# A nanobody against a bacterial anti-sigma factor antagonist

A single arginine stood out among the serines, threonines and aliphatic side chains of a mostly helical site. The site belonged to the target, a bacterial anti-sigma factor antagonist, and the binder was a nanobody (VHH). The structures were all modelled, so every effect on binding is a prediction rather than a measurement.

Target sequence: MEIQQREQEGVLVFELSGKIIGGPDASKINDKLHEFSESGHLHVVADLSKVNWMNSSGLGIIISALTTVRNAGGELKIAAATEKIKNLLTITKLTNVIKLYDTVEEAIADF

Starting nanobody: DVQLQASGGGSVQAGGSLRLSCVASQNIDNFALMGWYRQVPGSQRERVALIIADDTDYAGSVEGRFTISRDNAKNSIYLQMNNLKPEDSAVYYCRALDRGDYWGQGTQVTVSS

Co-folded model of the target and the binder:
């Protein structure tokens, strides 16, 4: 899994790429979120446009990120997920707890 | 609101076993996540074992020793903890995630060498 980040209109955007399946990359995301919560960036969008696969450990990574952001008083949104990933998030009921958007811009605008 | 009641903690010698229980105040069939976290003083809560939909997810430090299970008829999840180590000593919290994010009060596990 590759992780790129940017700030857009005061929102931290994580661009995730490849397969989200757990492993050492989980702590990288969490460490970055802790850094941003200390800097005052509480609104986060996960851009899943380049994610082609996710398993239960990968869902655990997303939930850990949500936990960290909410503990800091913020909110995490998901944007640009492919149809395959949207179906996974729906079947696992994560769409009940994290809002999904078609684009990053729509997610940012809804903060 | 969902209320979670965790129980089953206690003191045990290294190599021993404990079984934690967490009872939800509502039907658990539709939760996005249920599972266990643990916390030692001065540290953040860390993931132990989760049920996400029908799949299970374990922290590497407990894989092969701990087993999470679910009994929907009793609105409960369990954590069977085998071959306990002093490093497993912590307060164990259950969590449920649906439209809200709910945490139990915690149950203390103490493993002595």
């Amino acid at each position: 899994m590759e992780i790129q980040q940017r700030e857009q209109e005061g929102v931290l955007v994580f661009e995730l790429s490849g397969k989200i399946i757990g492993g050492p990359d989980a702590s990288k995301i969490n460490d970055k979120l802790h850094e941003f919560s200390e800097s005052g960036h509480l609104h986060v969008v996960a851009d899943l446009s380049k994610v082609n696969w996710m398993n239960s450990s990968g869902l655990g990574i997303i939930i850990s990120a949500l936990t960290t952001v909410r503990n800091a008083g913020g909110e995490l949104k998901i944007a640009a997920a492919t149809e395959k990933i949207k179906n996974l998030l729906t079947i696992t009921k994560l769409t009940n707890v994290i809002k999904l958007y078609d684009t990053v811009e729509e997610a940012i605008a809804d903060f | 609101d969902v209320q979670l009641q965790a129980s089953g903690g206690g003191s045990v010698q290294a190599g021993g076993s404990l079984r934690l229980s967490c009872v939800a105040s509502q039907n658990i069939d539709n939760f996005a996540l249920m599972g266990w976290y643990r916390q030692v003083p001065g540290s953040q809560r860390e993931r132990v074992a989760l049920i996400i939909a029908d799949d299970t997810d374990y922290a590497g430090s407990v894989e092969g020793r701990f087993t999470i299970s679910r009994d929907n008829a009793k609105n409960s999840i369990y954590l069977q903890m085998n071959n306990l180590k002093p490093e497993d000593s912590a307060v164990y919290y259950c969590r449920a995630l649906d439209r809200g994010d709910y945490w139990g009060q915690g149950t203390q596990v103490t493993v002595s060498s």

Numbering runs sequentially along each chain, without an antibody scheme. Target residues are labelled as such, and all others are the binder's. Each variant was made from the parent sequence, meaning the best design up to that point, and compared with it.

## The loops and the helical face

The first variant changed phenylalanine 31 to leucine, leucine 33 to phenylalanine and aspartate 55 to asparagine. The old residues had, respectively, grazed target Lys93 and rested on target Ile63 and Ser56. It tied with the parent sequence on predicted affinity and was not kept. No reliable pose emerged to explain the tie.

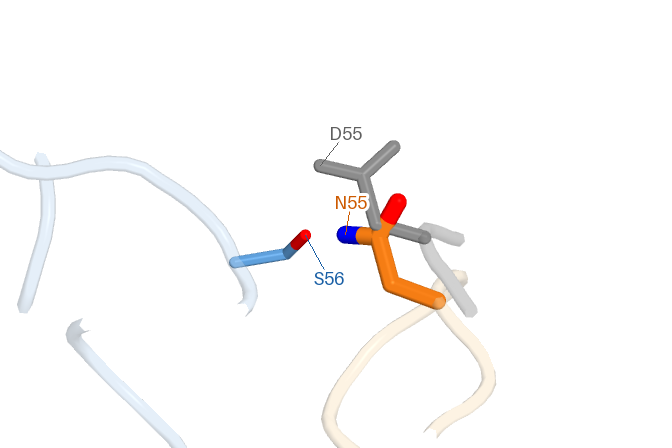
Aspartate 55 to asparagine beside target Ser56, with the old side chain gray, the new one orange and the target blue. The close-ups each come from a single predicted structure, whose polar contacts are dashed; the text counts only contacts that most of the models share.

In CDR3, arginine 95, which lay against target Thr67 and hydrogen-bonded to it, went to leucine. The prediction flagged an affinity gain, and this became the parent sequence. Leu95 only brushed target Thr67, but Tyr37 gained a hydrogen bond to target Ser64, Arg47 met target Gly60, and Ile52 reached target Thr92. Removing a long, charged side chain may have let the surrounding surface settle closer.

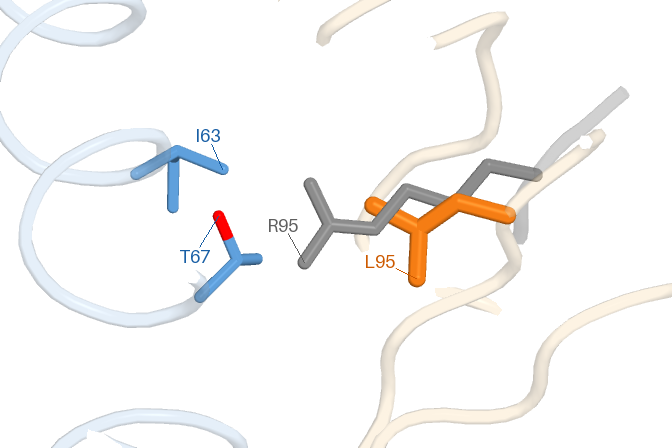
Arginine 95 to leucine, with target Ile63 and Thr67.

## The serine pair and the CDR3 edge

Next came aspartate 57 to lysine, aspartate 98 to tyrosine and arginine 99 to methionine. Asp57 had sat on target Ser56 and hydrogen-bonded to target Ser57. Asp98 had skimmed target Asn96 and Val97, and Arg99 target Arg70 and Asn96. The change hurt predicted binding badly and left no dependable pose. Reversing the charge beside the serines was one possible cause.

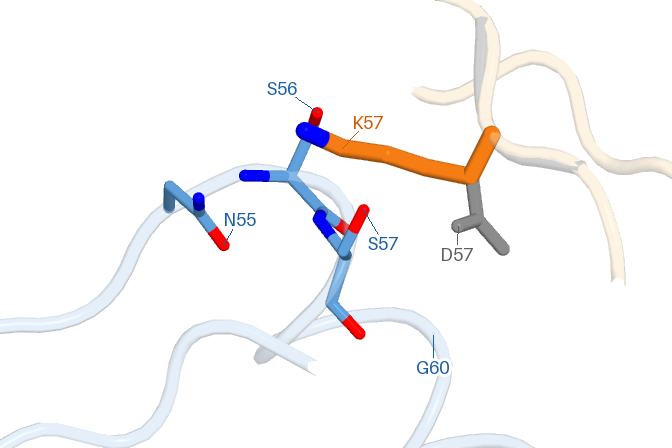
Aspartate 57 to lysine, overlaid on the parent's pose, with target Ser56 and Ser57.

Aspartate 57, the partner of those serines, was then changed to glutamate alone. The binder was expected to hold the target about as strongly, so the parent sequence stayed. Glu57 lay against both serines without the hydrogen bond, while Arg47 gained one to the backbone of target Gly60. The position apparently had room for a longer acid.

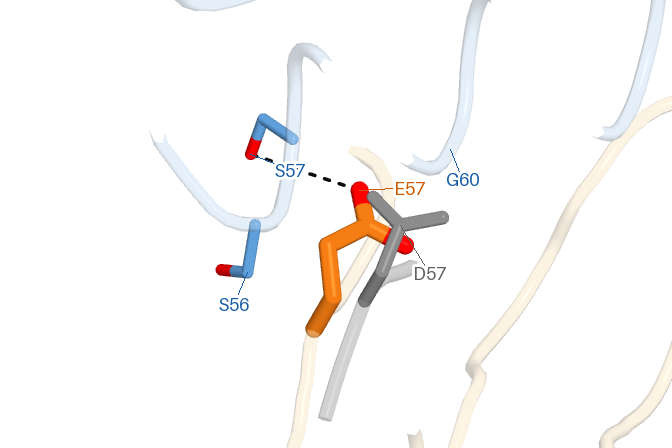
Aspartate 57 to glutamate, with target Ser56, Ser57 and Gly60.

Leucine 50, which rested on target Ile63, went to serine, while the lightly engaged aspartate 98 and arginine 99 both went to leucine. This variant lost heavily on predicted affinity and could not be placed with confidence. Serine would cover the isoleucine poorly, though the CDR3 replacements may have contributed.

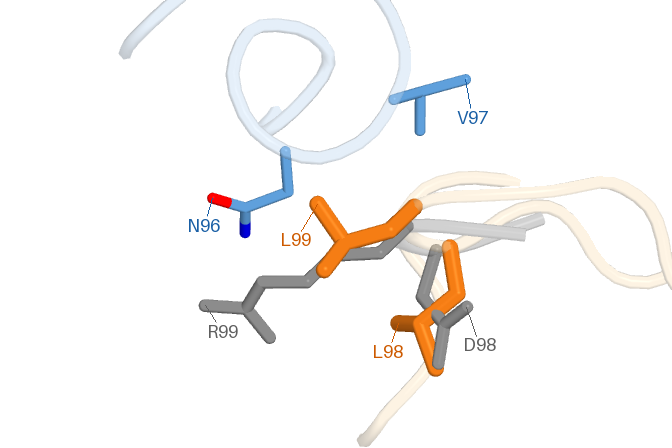
Aspartate 98 and arginine 99 to leucine, overlaid on the parent's pose, with target Asn96 and Val97.

Another variant combined threonine 56 to histidine, aspartate 57 to methionine and aspartate 98 to threonine. Thr56 had just reached target Ser56, beside Asp57's contacts with the serine pair, and Asp98 had skimmed target Asn96 and Val97. The model flagged a large affinity loss, with no trustworthy pose. Losing the acid at 57 was a plausible but unisolated cause.

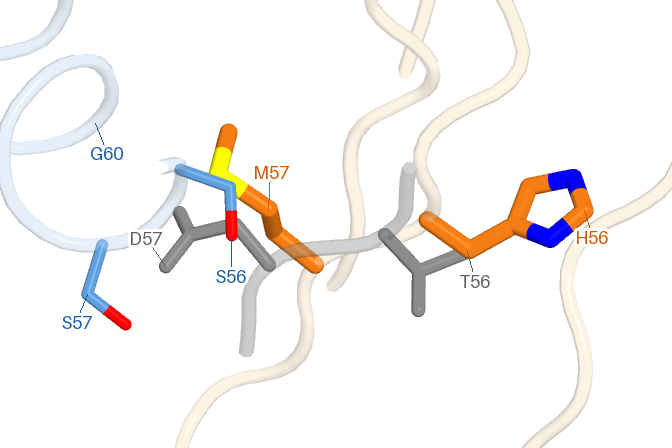
Threonine 56 to histidine and aspartate 57 to methionine, with target Ser56 and Ser57.

## The basic residues and the hydrophobic patch

Alanine 32 to isoleucine, leucine 95 to isoleucine and aspartate 101 to alanine were tried together. Ala32 had leaned on target Lys93, Leu95 had brushed target Thr67, and Asp101 had formed a salt bridge with target Arg70. Predicted binding suffered greatly, and the pose was uncertain. Alanine could not keep the salt bridge, and the branched isoleucines may also have fitted poorly.

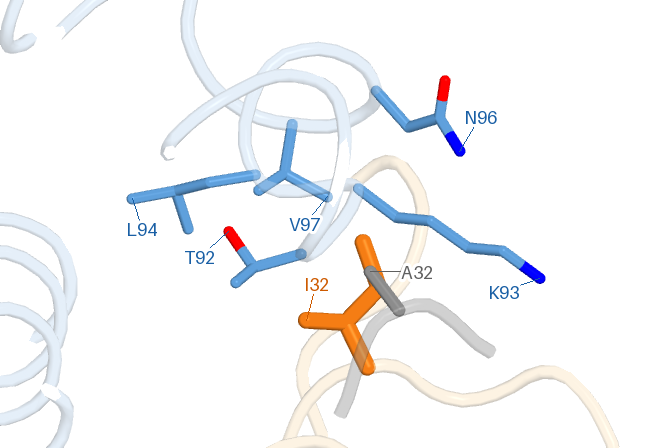
Alanine 32 to isoleucine, with target Thr92, Lys93 and Leu94.

The following variant took aspartate 29 to tyrosine, isoleucine 52 to glutamate and threonine 56 to isoleucine. Ile52 had lain on target Leu59 and Thr92, while Asp29 and Thr56 had grazed target Lys93 and Ser56, respectively. It was expected to bind far less strongly, and no clear pose formed. Burying a carboxylate against a leucine is costly and may have been responsible.

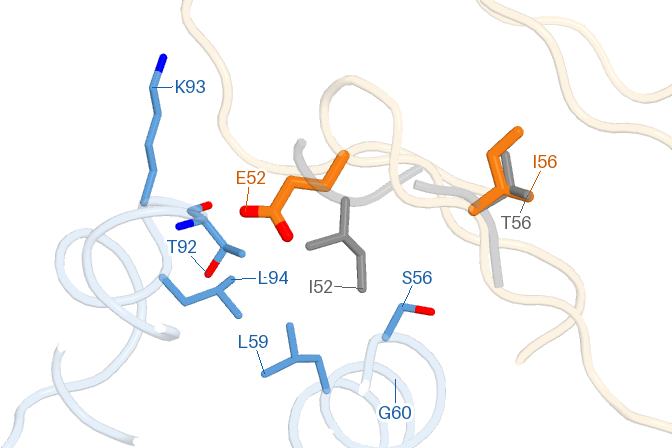
Isoleucine 52 to glutamate and threonine 56 to isoleucine, overlaid on the parent's pose, with target Ser56, Leu59 and Thr92.

Isoleucine 52 to threonine was then joined by leucine 97 to valine and aspartate 98 to threonine. Ile52 had covered target Leu59 and Thr92, Leu97 had covered target Ile63 and Val97, and Asp98 had been peripheral. The variant fell far behind the parent sequence in computed affinity, without a settled pose. Shortening two hydrophobic side chains probably left the patch underfilled.

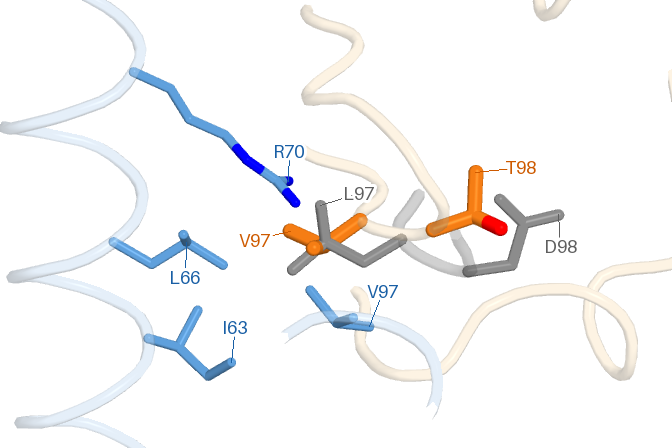
Leucine 97 to valine and aspartate 98 to threonine, with target Ile63, Leu66 and Val97.

Within CDR3, leucine 95 went to isoleucine, aspartate 98 to glycine and arginine 99 to phenylalanine. All had made only glancing contacts, Leu95 with target Thr67 and the others around target Asn96. A large affinity loss was predicted, and the binder had no reliable placement. Such light contacts did not explain it, though the loop's shape may have changed.

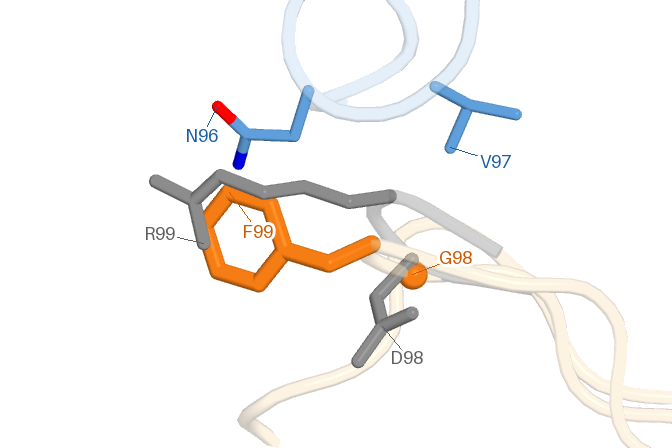
Aspartate 98 to glycine and arginine 99 to phenylalanine, with target Asn96 and Val97.

## Charge near the serines and the arginine

Aspartate 57 to arginine came with aspartate 98 to methionine and arginine 99 to asparagine, again altering the serines' partner and the CDR3 edge near target Asn96. The change sharply weakened modelled binding and gave no credible pose. As with lysine, a positive charge at 57 was a suspect that could not be separated from its companions.

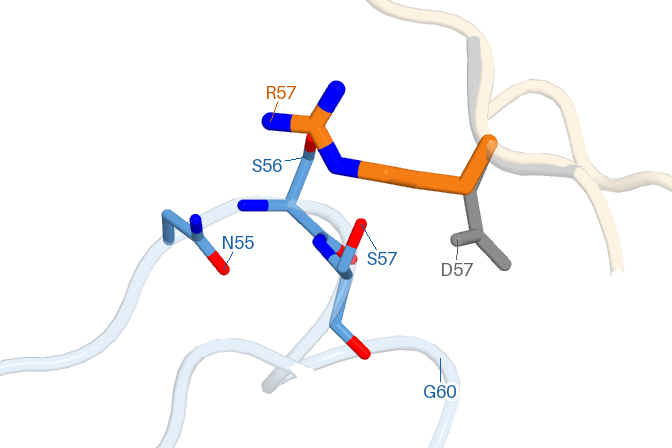
Aspartate 57 to arginine, overlaid on the parent's pose, with target Ser56 and Ser57.

Aspartate 57, still hydrogen-bonded to target Ser57 in the parent sequence, was changed to asparagine alone. The binder was predicted to bind much less strongly, and its pose was unresolved. Asparagine keeps roughly the same shape but drops the charge, whereas glutamate had been tolerated. The carboxylate therefore seemed to matter more than the exact length.

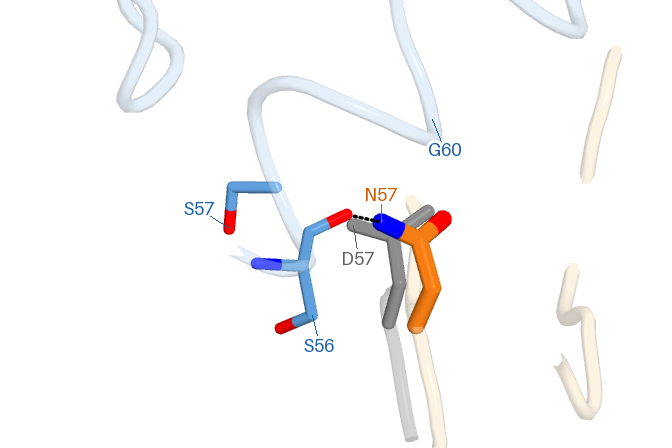
Aspartate 57 to asparagine, with target Ser56, Ser57 and Gly60.

Alanine 32 to aspartate, aspartate 57 to glutamate and glycine 100 to arginine followed. The old residues had met target Lys93, the serine pair and, faintly, target Arg70, respectively. This variant won on predicted affinity and became the parent sequence. Asp32 lay against target Lys93, a plausible charge match although no salt bridge appeared. Glu57 rested on both serines, and Arg100 only grazed target Arg70. Leu33 gained target Leu94 and Val97, Arg47 hydrogen-bonded to the backbone of target Gly60, and Leu97 left target Ile63. Glutamate alone had tied, suggesting that the gain needed at least one of the other replacements.

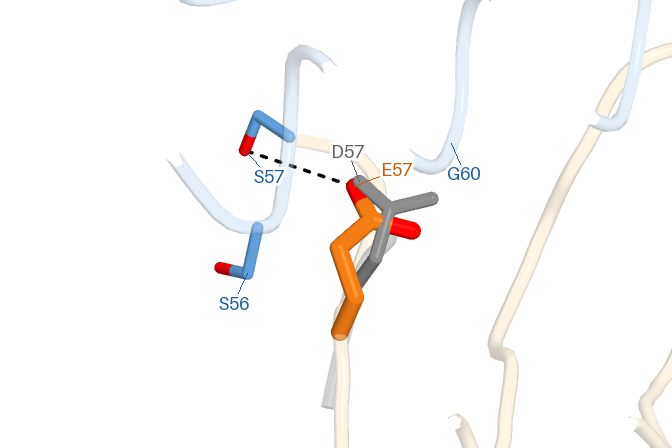
Aspartate 57 to glutamate, with target Ser56, Ser57 and Gly60.

Arginine 99, which now made a backbone hydrogen bond with target Arg70, went to serine. The prediction flagged an affinity loss, and the replacement was set aside. Ser99 kept that bond, so the contacts did not account for the decline.

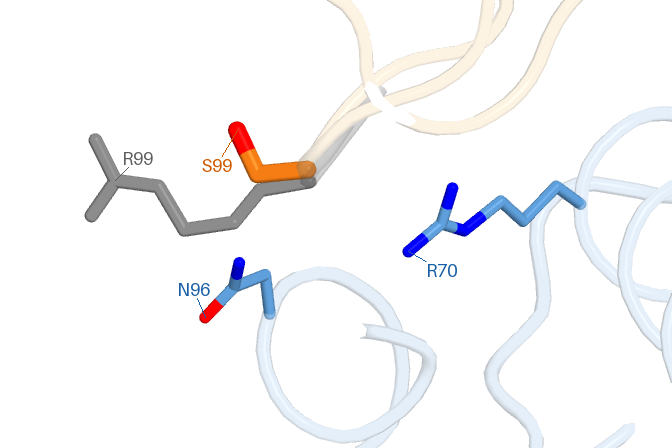
Arginine 99 to serine, with target Arg70 and Asn96.

## The aliphatic contacts and the CDR3 loop

Isoleucine 52, now lying on target Leu59 and Ile63, was changed to serine alone. This greatly hurt predicted binding and left no convincing pose. A small hydroxyl side chain probably could not cover those two aliphatic residues, consistent with the losses in variants carrying glutamate or threonine here.

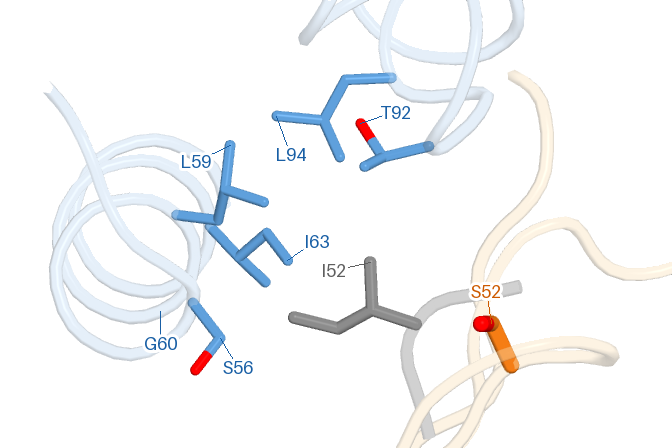
Isoleucine 52 to serine, overlaid on the parent's pose, with target Leu59, Ile63 and Thr92.

Glutamate 57 went to serine, and arginine 100 and aspartate 101 both to tryptophan. Glu57 had rested on the serine pair and Arg100 had grazed target Arg70. Asp101 had lain against target Thr67 and Arg70, forming a salt bridge with the latter. Much weaker binding was expected, and the pose was undetermined. Removing both acids and adding two bulky rings offered several possible causes.

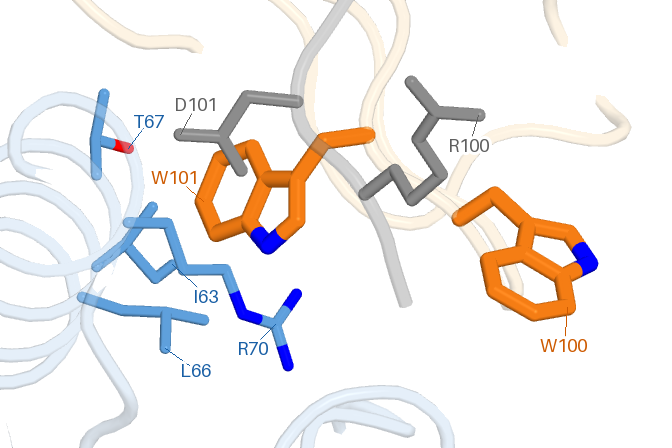
Arginine 100 and aspartate 101 to tryptophan, with target Thr67 and Arg70.

Leucine 33 to glutamine, isoleucine 52 to asparagine and leucine 97 to glutamine were combined. Leu33 had covered target Leu94 and Val97, Ile52 target Leu59 and Ile63, and Leu97 target Thr67 and Val97. The variant lost by a wide margin on computed affinity and found no firm pose. Polar amides were probably poor partners for this largely nonpolar surface.

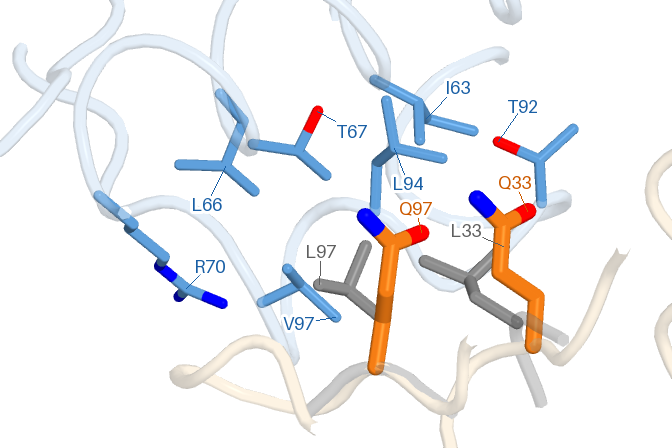
Leucines 33 and 97 to glutamine, overlaid on the parent's pose, with target Ile63, Leu94 and Val97.

Arginine 100, only marginally in contact with target Arg70, was returned to glycine. The model flagged a large affinity loss. Gly100 made the same faint contact, so the interface offered no explanation. Arginine mattered in this background, perhaps because it restrained the loop or altered the binder's charge.

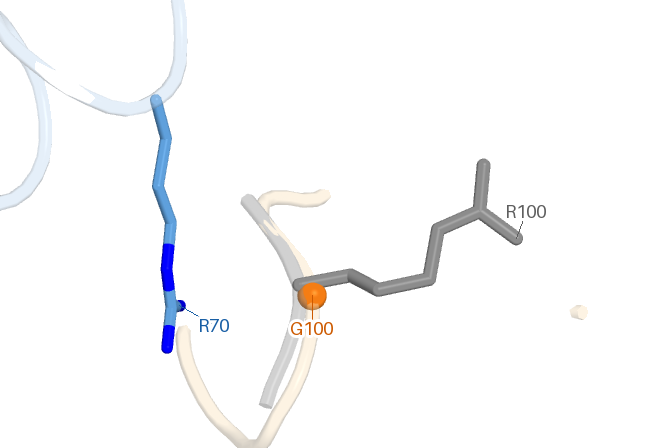
Arginine 100 to glycine, with target Arg70.

Asparagine 30 to aspartate was combined with aspartate 98 to glycine and arginine 99 to serine. Asn30 had no persistent target contact, while the other two made backbone hydrogen bonds with target Arg70. The change helped predicted binding and was carried forward. Both bonds remained, and Asp30 likewise found no steady partner, so the contacts left the gain unexplained. Since serine 99 alone had lost, its effect seemed to depend on, or be outweighed by, the accompanying replacements.

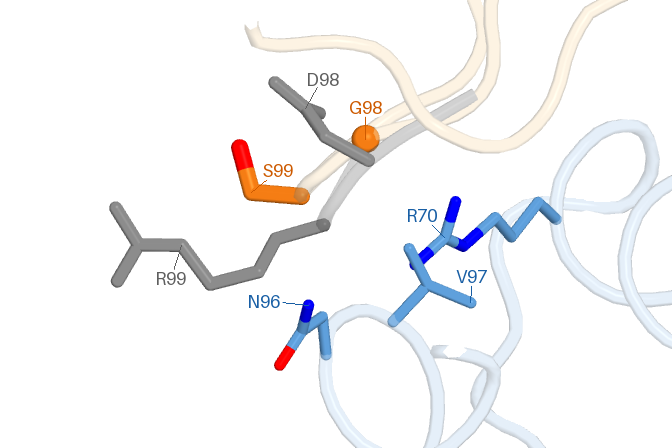
Aspartate 98 to glycine and arginine 99 to serine, with target Arg70, Asn96 and Val97.

## The complex and the target's preferences

That variant was the best overall, carrying Asp30, Asp32, Glu57, Leu95, Gly98, Ser99 and Arg100. It was predicted to bind far better than the starting nanobody, with moderate confidence in the modelled interface.

Final sequence: DVQLQASGGGSVQAGGSLRLSCVASQNIDDFDLMGWYRQVPGSQRERVALIIADDTEYAGSVEGRFTISRDNAKNSIYLQMNNLKPEDSAVYYCLALGSRDYWGQGTQVTVSS

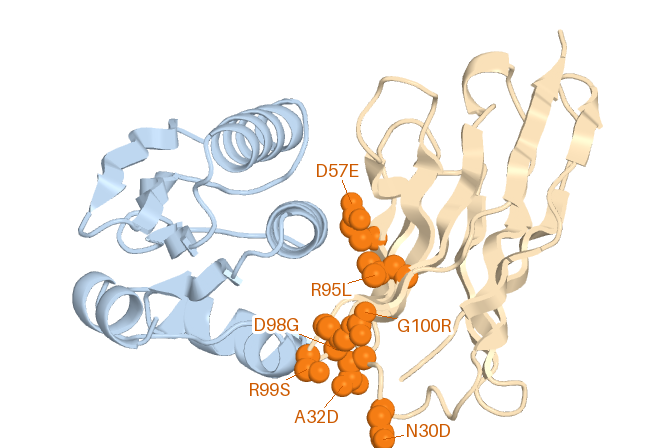
The final complex, with the target pale blue, the binder pale orange and side chains that differ from the start as orange spheres.

The predictions favored aliphatic cover for the target's hydrophobic patch: Ile52 on target Leu59, Ile63 and Thr92, supported by Leu50 on target Ile63, Leu33 on target Leu94 and Val97, and Leu97 on target Leu66. They also favored an acid at 57 beside target Ser56 and Ser57, leucine over arginine at 95, and arginine over glycine at 100.

In the favored design, target Arg70 formed a salt bridge with Asp101 and backbone hydrogen bonds with residues 98 and 99, while Asp32 lay against target Lys93. The framework contributed too, with Tyr37 and Arg47 hydrogen-bonding to target Ser64, Gln44 to target His34, and Trp103 resting on target Thr67.

The clearest things to avoid, according to the predictions, were a small polar residue at 52, loss of the negative charge at 57, and glycine at 100. Polar replacements at 33, 50 and 97 and removal of Asp101 also looked unfavorable, though these were tried only alongside other replacements.